# Mutating a minibinder against a GYD domain protein

The target, a GYD domain-containing protein from a Chloroflexota bacterium: MPKYVVLVNFTDQGIREQQDTSGRAARTKEREARMKELGVTQEAIYLTMGPYDRVVVWDAPSDEAMATFSLWLGRQGGIRTLTMPAFTGAEAASIQA

The 63-residue starting minibinder: SSSSVVPVYFKDKNGKEVKLEIRNIADAIAKARAFAKANADDDDFDEEFFFVLSVLFRALREQ

In silico complex, binder last:
Amino acid sequence: MPKYVVLVNFTDQGIREQQDTSGRAARTKEREARMKELGVTQEAIYLTMGPYDRVVVWDAPSDEAMATFSLWLGRQGGIRTLTMPAFTGAEAASIQA
Amino acid sequence: SSSSVVPVYFKDKNGKEVKLEIRNIADAIAKARAFAKANADDDDFDEEFFFVLSVLFRALREQ
Repeated sequence: MPKYVVLVNFTDQGIREQQDTSGRAARTKEREARMKELGVTQEAIYLTMGPYDRVVVWDAPSDEAMATFSLWLGRQGGIRTLTMPAFTGAEAASIQA
Repeated sequence: SSSSVVPVYFKDKNGKEVKLEIRNIADAIAKARAFAKANADDDDFDEEFFFVLSVLFRALREQ
């Protein structure tokens, strides 16, 4: 399944939302439901020290599914993302120039 | 030597404001763990810890 490496920063709204314990579980449930609808699964997540708050690896069935999920994430207003299609070493070895 | 403390405000499970004061990464981890222990439902500890820690790491980065 295609992989996407996603660099994540919280917006000011997103930080305020995470500072409030109420509602956090509901937002997680909503995100997980949207992921299930689109066939997106989270392979890995890291909190990072640097210019980004997190690095996430998602699997998605297509560029269109990942783009749809990314637009939905943006509409929630809590994060900004930079998405990079990514390949394992094995996958990269099969790519022809 | 710096003894700077970064204050970060949270609203707990009861809607009360809680001030967490952190100096560094280790302190942020300990404080996030304690907050999550106090505020997480039965199965939500790891997720609460993760999100609280994300906020604290962001606050340290912006200092």

The target site combines a polar stretch (Q18 to T21), a hydrophobic patch (I45, L47, M49) and several charges (R24, R31, D53, R54). The binder meets it mainly through its first strand and second helix.

All structures and binding outcomes here are computed predictions, not measurements. Each mutant is built on the baseline, the best design so far, and compared with it.

## Y9I and R61K

Would the Y9I/R61K mutant bind better or worse than the starting design?

Better, by prediction, and both mutations are kept. Binder position 9 bonds to the target's Q19 through its backbone either way. On the second helix, K61 retains arginine's salt bridge to target D53 and hydrogen bonds to the G50 and Y52 backbones, while also reaching T48 and M49. Lysine may fit this loop better, though its effect is not isolated.

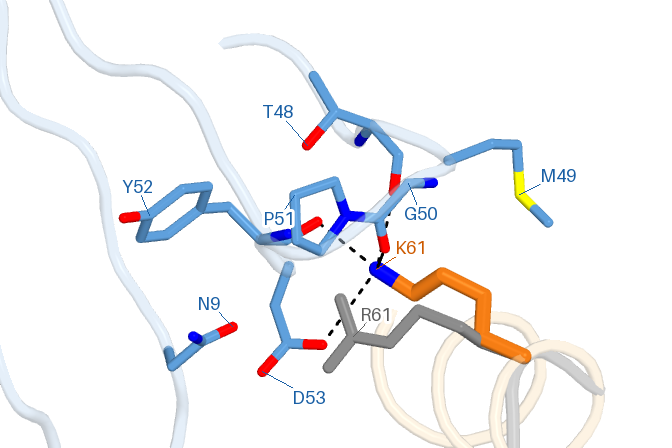
R61K beside target T48, M49, G50, Y52 and D53, with the old side chain gray, the new one orange and target residues blue. In every panel, a dashed line is a polar contact in that particular model; the description keeps to bonds found in a majority of the models.

## K11E and F50W

Would K11E with F50W help or hurt the interaction?

Hurt badly, the prediction says, so the baseline stands. Binder K11 ordinarily pairs its backbone with target Q19 and T21, while F50 rests on target I45, L47 and R54. The mutant cannot be placed reliably, so repulsion from target D20 and crowding by tryptophan remain guesses.

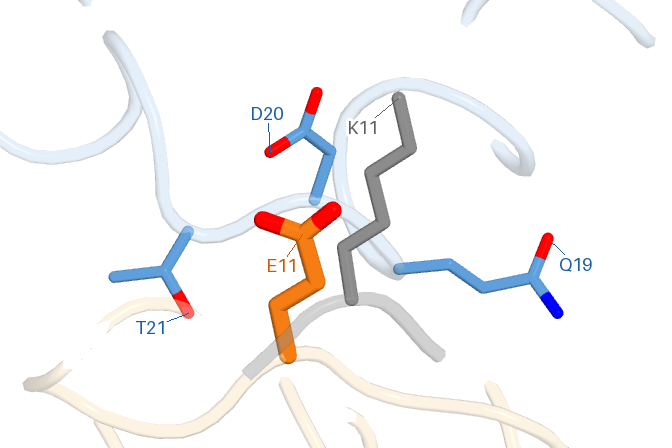
K11E near target Q19, D20 and T21.

## S4G and F51I

Is S4G with F51I bad news for binding?

No, predicted binding rises, and both mutations join the baseline. Binder loop position 4 makes no lasting contact in either form. I51 still lies against target Q18 and R24 but gives up phenylalanine's contact with R54, suggesting that this polar spot prefers less bulk.

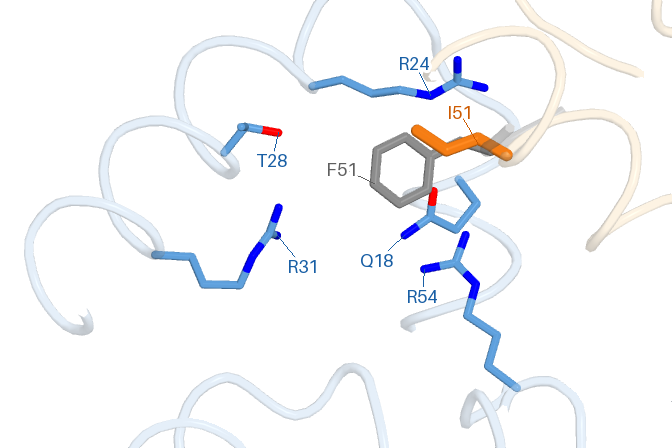
F51I among target Q18, R24 and R54.

## K13Y and F57L

Would the K13Y/F57L mutant bind better or worse than the baseline?

Worse, as modeled, and it is dropped. Binder Y13 settles against target T21, which lysine only grazes, and L57 keeps phenylalanine's partners, target L47 and M49. Elsewhere, binder I25 gains contact with target M49, while K61 loses its bond to target G50. Neither mutation can be singled out.

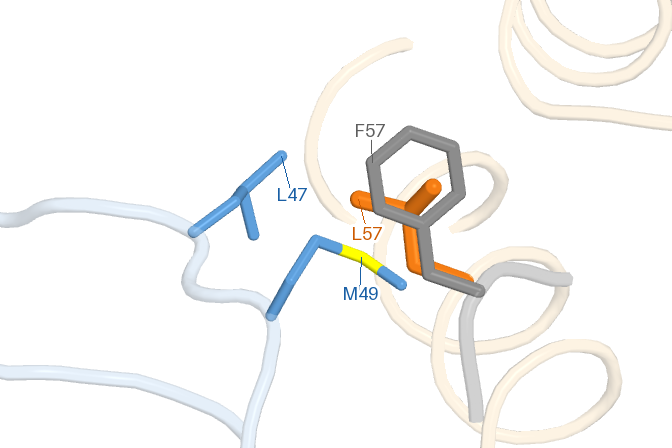
F57L against target L47 and M49.

## E48D and S54T

Would E48D with S54T help or hurt?

Neither, really: predicted binding holds level, and the baseline stays. The shorter D48 keeps the salt bridge to target R24 but loses the hydrogen bond to T21. T54 turns serine's glancing contacts with target F10, L47 and R54 into packing, and hydrogen-bonds to R54. Gain and loss may cancel, or both may be small.

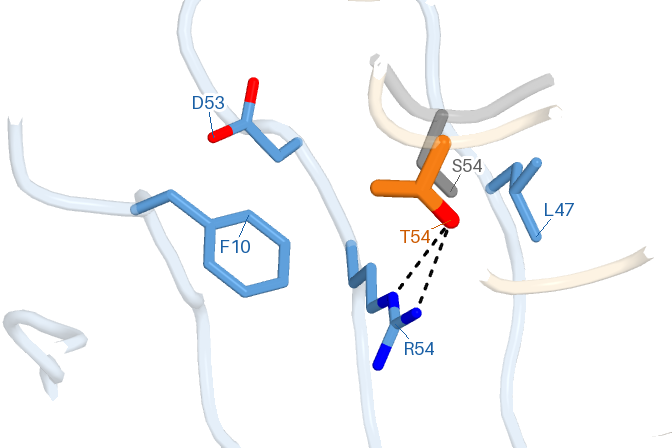
S54T beside target F10, L47 and R54.

## V55A

Does V55A spell trouble for binding?

Yes, predicted binding suffers greatly, so valine stays. From the second helix, V55 presses on target Q18 and Q19, whereas alanine merely brushes Q19. Valine's branched side chain probably supplies important packing against the glutamines' carbon chains.

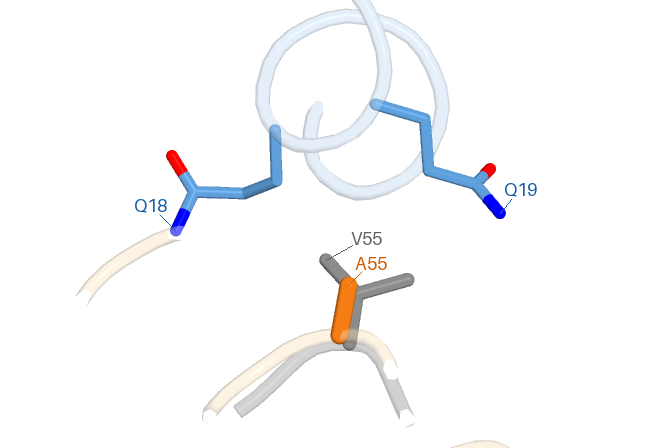
V55A next to target Q18 and Q19.

## F50H and F57I

Would the F50H/F57I mutant bind more or less tightly?

About the same, by prediction, and it is not adopted. Of phenylalanine's target partners I45, Y46, L47 and R54, H50 keeps only L47. I57 holds target M49 but loses L47, and binder V55 loses target Q18. New contacts may compensate: binder E47 forms a salt bridge with target R31, and E48 leans on target R24.

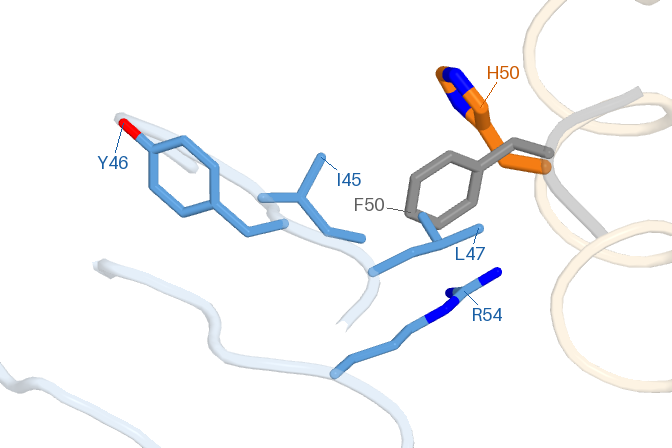
F50H near target I45, Y46, L47 and R54.

## E48I and R58Q

Would E48I with R58Q help or hurt the interaction?

Hurt, according to the model, so both are discarded. I48 touches target R24 but forfeits that salt bridge and the T21 hydrogen bond. Q58 stays on target I15 but loses the D53 salt bridge and the bond to F10's backbone. A new bridge from binder D44 to target R24 apparently cannot make up the difference.

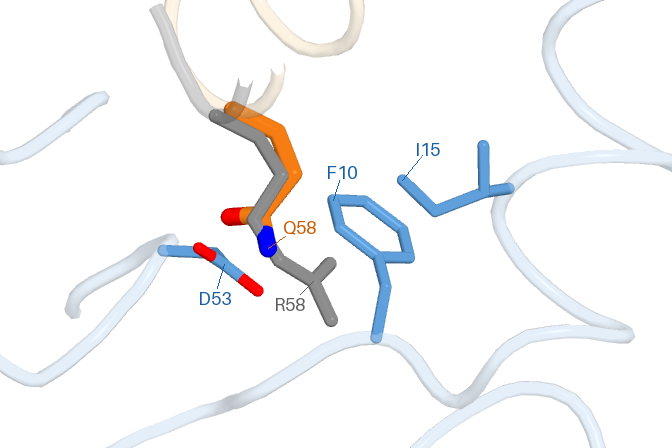
R58Q beside target F10, I15 and D53.

## I9Y and S54T

Is I9Y with S54T bad news for binding?

No, the predicted news is neutral, and the baseline is unchanged. Binder position 9 keeps its backbone bond to target Q19. T54 again adds packing on target F10, L47 and R54 plus a hydrogen bond, so extra contacts need not mean a better design.

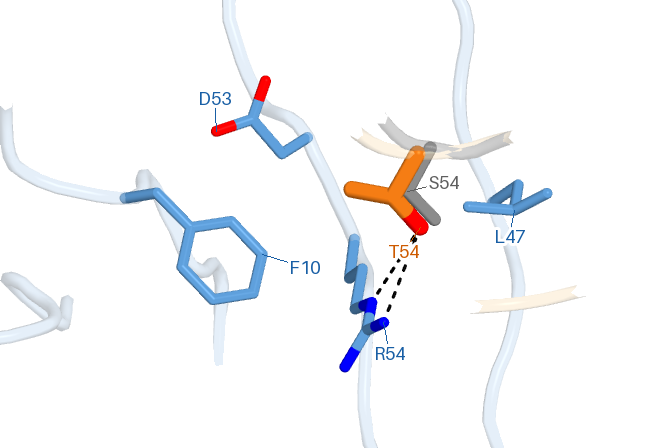
S54T with target F10, L47, D53 and R54.

## I51A

Would the I51A mutant bind better or worse than the baseline?

Far better, by prediction, and it becomes the baseline. Alanine still reaches target Q18 and R24. Nearby, binder E47 gains packing on target T28 and a salt bridge to R31, while E48 nestles against target T21. Removing bulk plausibly lets the helix seat more closely.

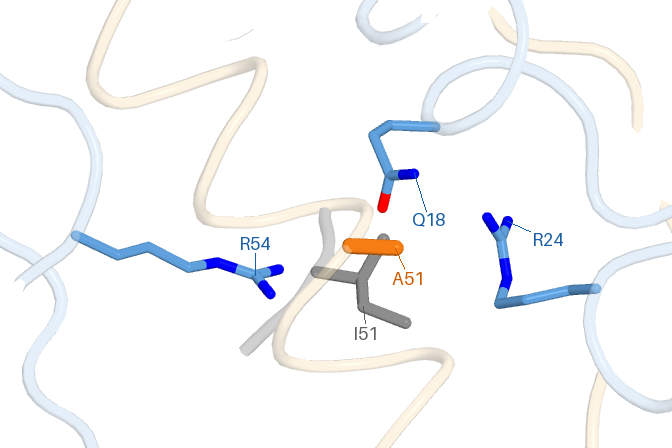
I51A among target Q18, R24 and R54.

## A51F and L53R

Would A51F with L53R help or hurt?

Hurt: predicted binding falls steeply, and neither is kept. F51 regains target R54, but binder E48 loses its packing on target T21. R53, like leucine, contacts target L47, now bringing charge to a hydrophobic residue. Restored bulk fits the trend at position 51, though arginine may share the blame.

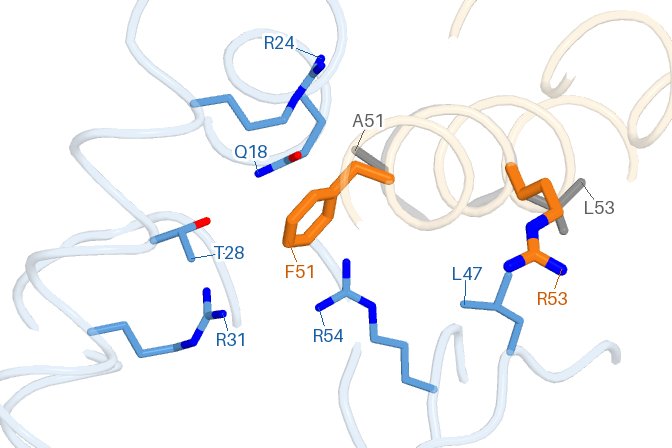
A51F and L53R near target Q18, R24, L47 and R54.

## E47D

Does E47D spell trouble for binding?

No, modeled binding hardly moves, and glutamate stays. Aspartate keeps contact with target T28 and trades the R31 salt bridge for a T28 hydrogen bond and packing on R24. That bridge seems replaceable.

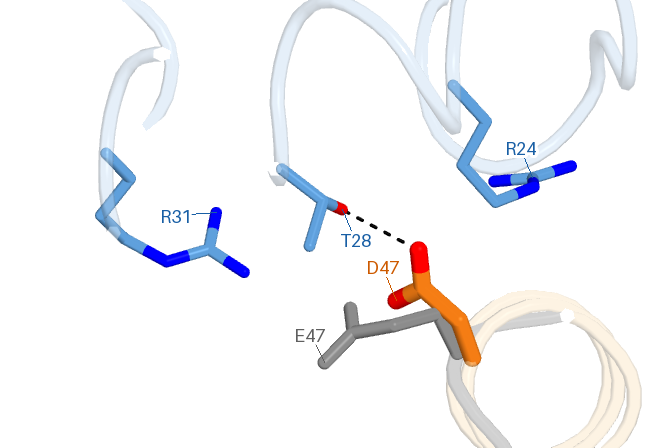
E47D beside target R24, T28 and R31.

## F50R and S54D

Would the F50R/S54D mutant bind more or less tightly?

More tightly, as predicted, and both mutations carry forward. R50 preserves packing on target I45 and L47, presumably through its carbon chain, though a backbone bond to R54 disappears. Where serine hydrogen-bonds to target R54, D54 forms a salt bridge, also bonding to target Q18 and touching F10. Charge pairing is a likely contributor, but the mutations arrive together.

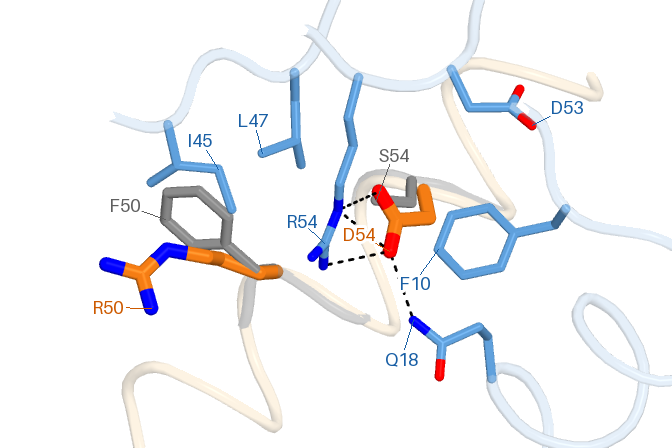
S54D and F50R with target F10, Q18, I45, L47 and R54.

## N39E and L53A

Would N39E with L53A help or hurt the interaction?

Hurt, in the model, so the baseline holds. Position 39, on the binder's first helix, only skims target T21 either way. A53 nearly loses leucine's contact with target L47, making lost hydrophobic packing the likelier cause.

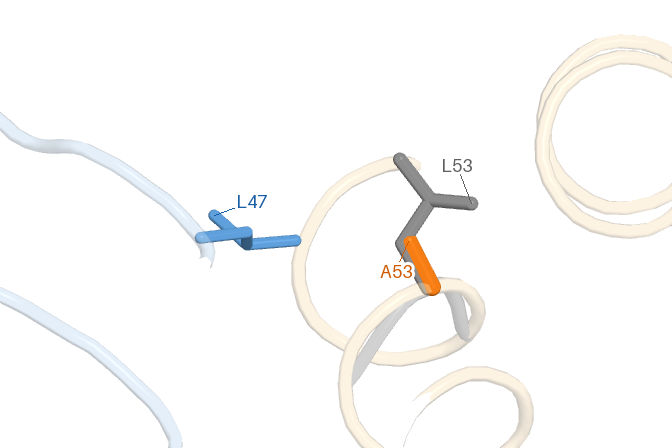
L53A opposite target L47.

## D54I

Is D54I bad news for binding?

Yes, predicted binding suffers, and aspartate stays. Isoleucine fits against target F10, L47, D53 and R54 but cannot form the R54 salt bridge or Q18 hydrogen bond. Polar pairing appears to be worth more here than added packing.

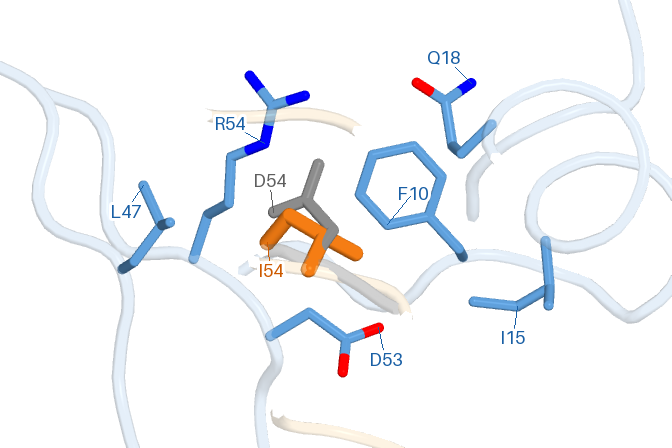
D54I among target F10, Q18, L47, D53 and R54.

## R50I and F57L

Would the R50I/F57L mutant bind better or worse than the baseline?

Far worse, by prediction, and it is set aside. I50 keeps target I45 and L47 and adds R54, while L57 keeps target M49 but loses L47. Binder I25 and E47 also lose packing on target M49 and T28, respectively, and E48 loses its hydrogen bond to target T21. Such scattered losses suggest that the binder shifts, with either mutation possibly responsible.

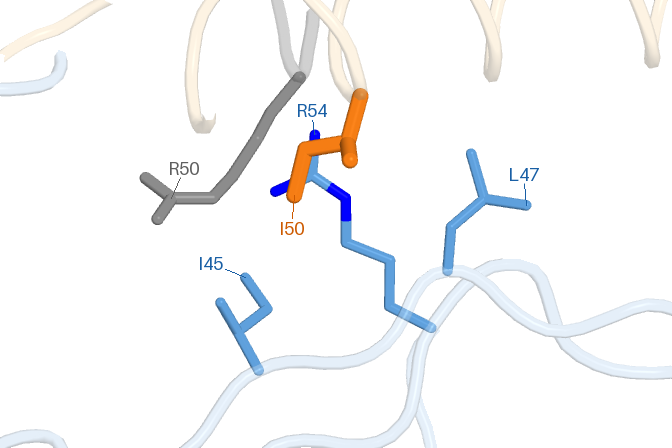
R50I near target I45, L47 and R54.

## The resulting design

The best design carries S4G, Y9I, F50R, F51A, S54D and R61K. It is predicted to bind far better than the start, with a confidently modeled interface.

Its sequence: SSSGVVPVIFKDKNGKEVKLEIRNIADAIAKARAFAKANADDDDFDEEFRAVLDVLFRALKEQ

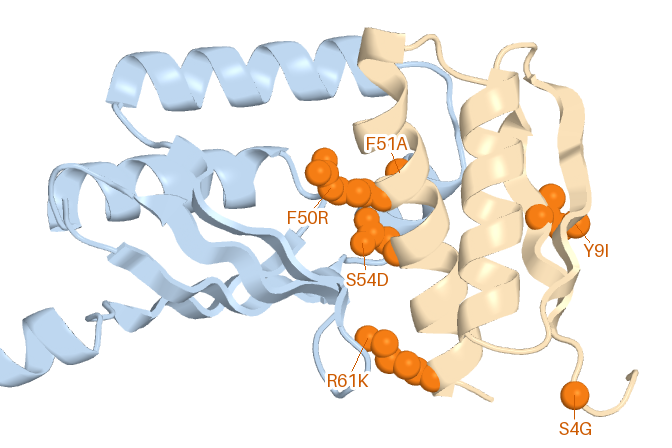
The final complex, with the target pale blue, the binder pale orange and side chains that differ from the start as orange spheres.

## What this target wants

The predictions favor a binder whose strand residues 9 and 11 make backbone bonds to the target's Q19 to T21 stretch, with a helix supplying most side-chain contacts. Single mutations give the clearest guidance for that helix: a small alanine at 51, an aspartate at 54 facing target R54, and valine's bulk at 55. Either acidic residue serves at 47.

Paired mutations suggest, less firmly, leucine at binder position 53 against target L47, an acid at 48 for target R24, and R58 and K61 around target D53. Binder R50 and F57 cover the hydrophobic patch, although histidine and isoleucine together are tolerated at those positions in an earlier baseline.

The predictions disfavor enlarging binder position 51, shrinking 55 or replacing the acid at 54 with a hydrophobe. K11E with F50W also fares poorly, as do both mutants containing F57L, though none of those mutations is tested alone.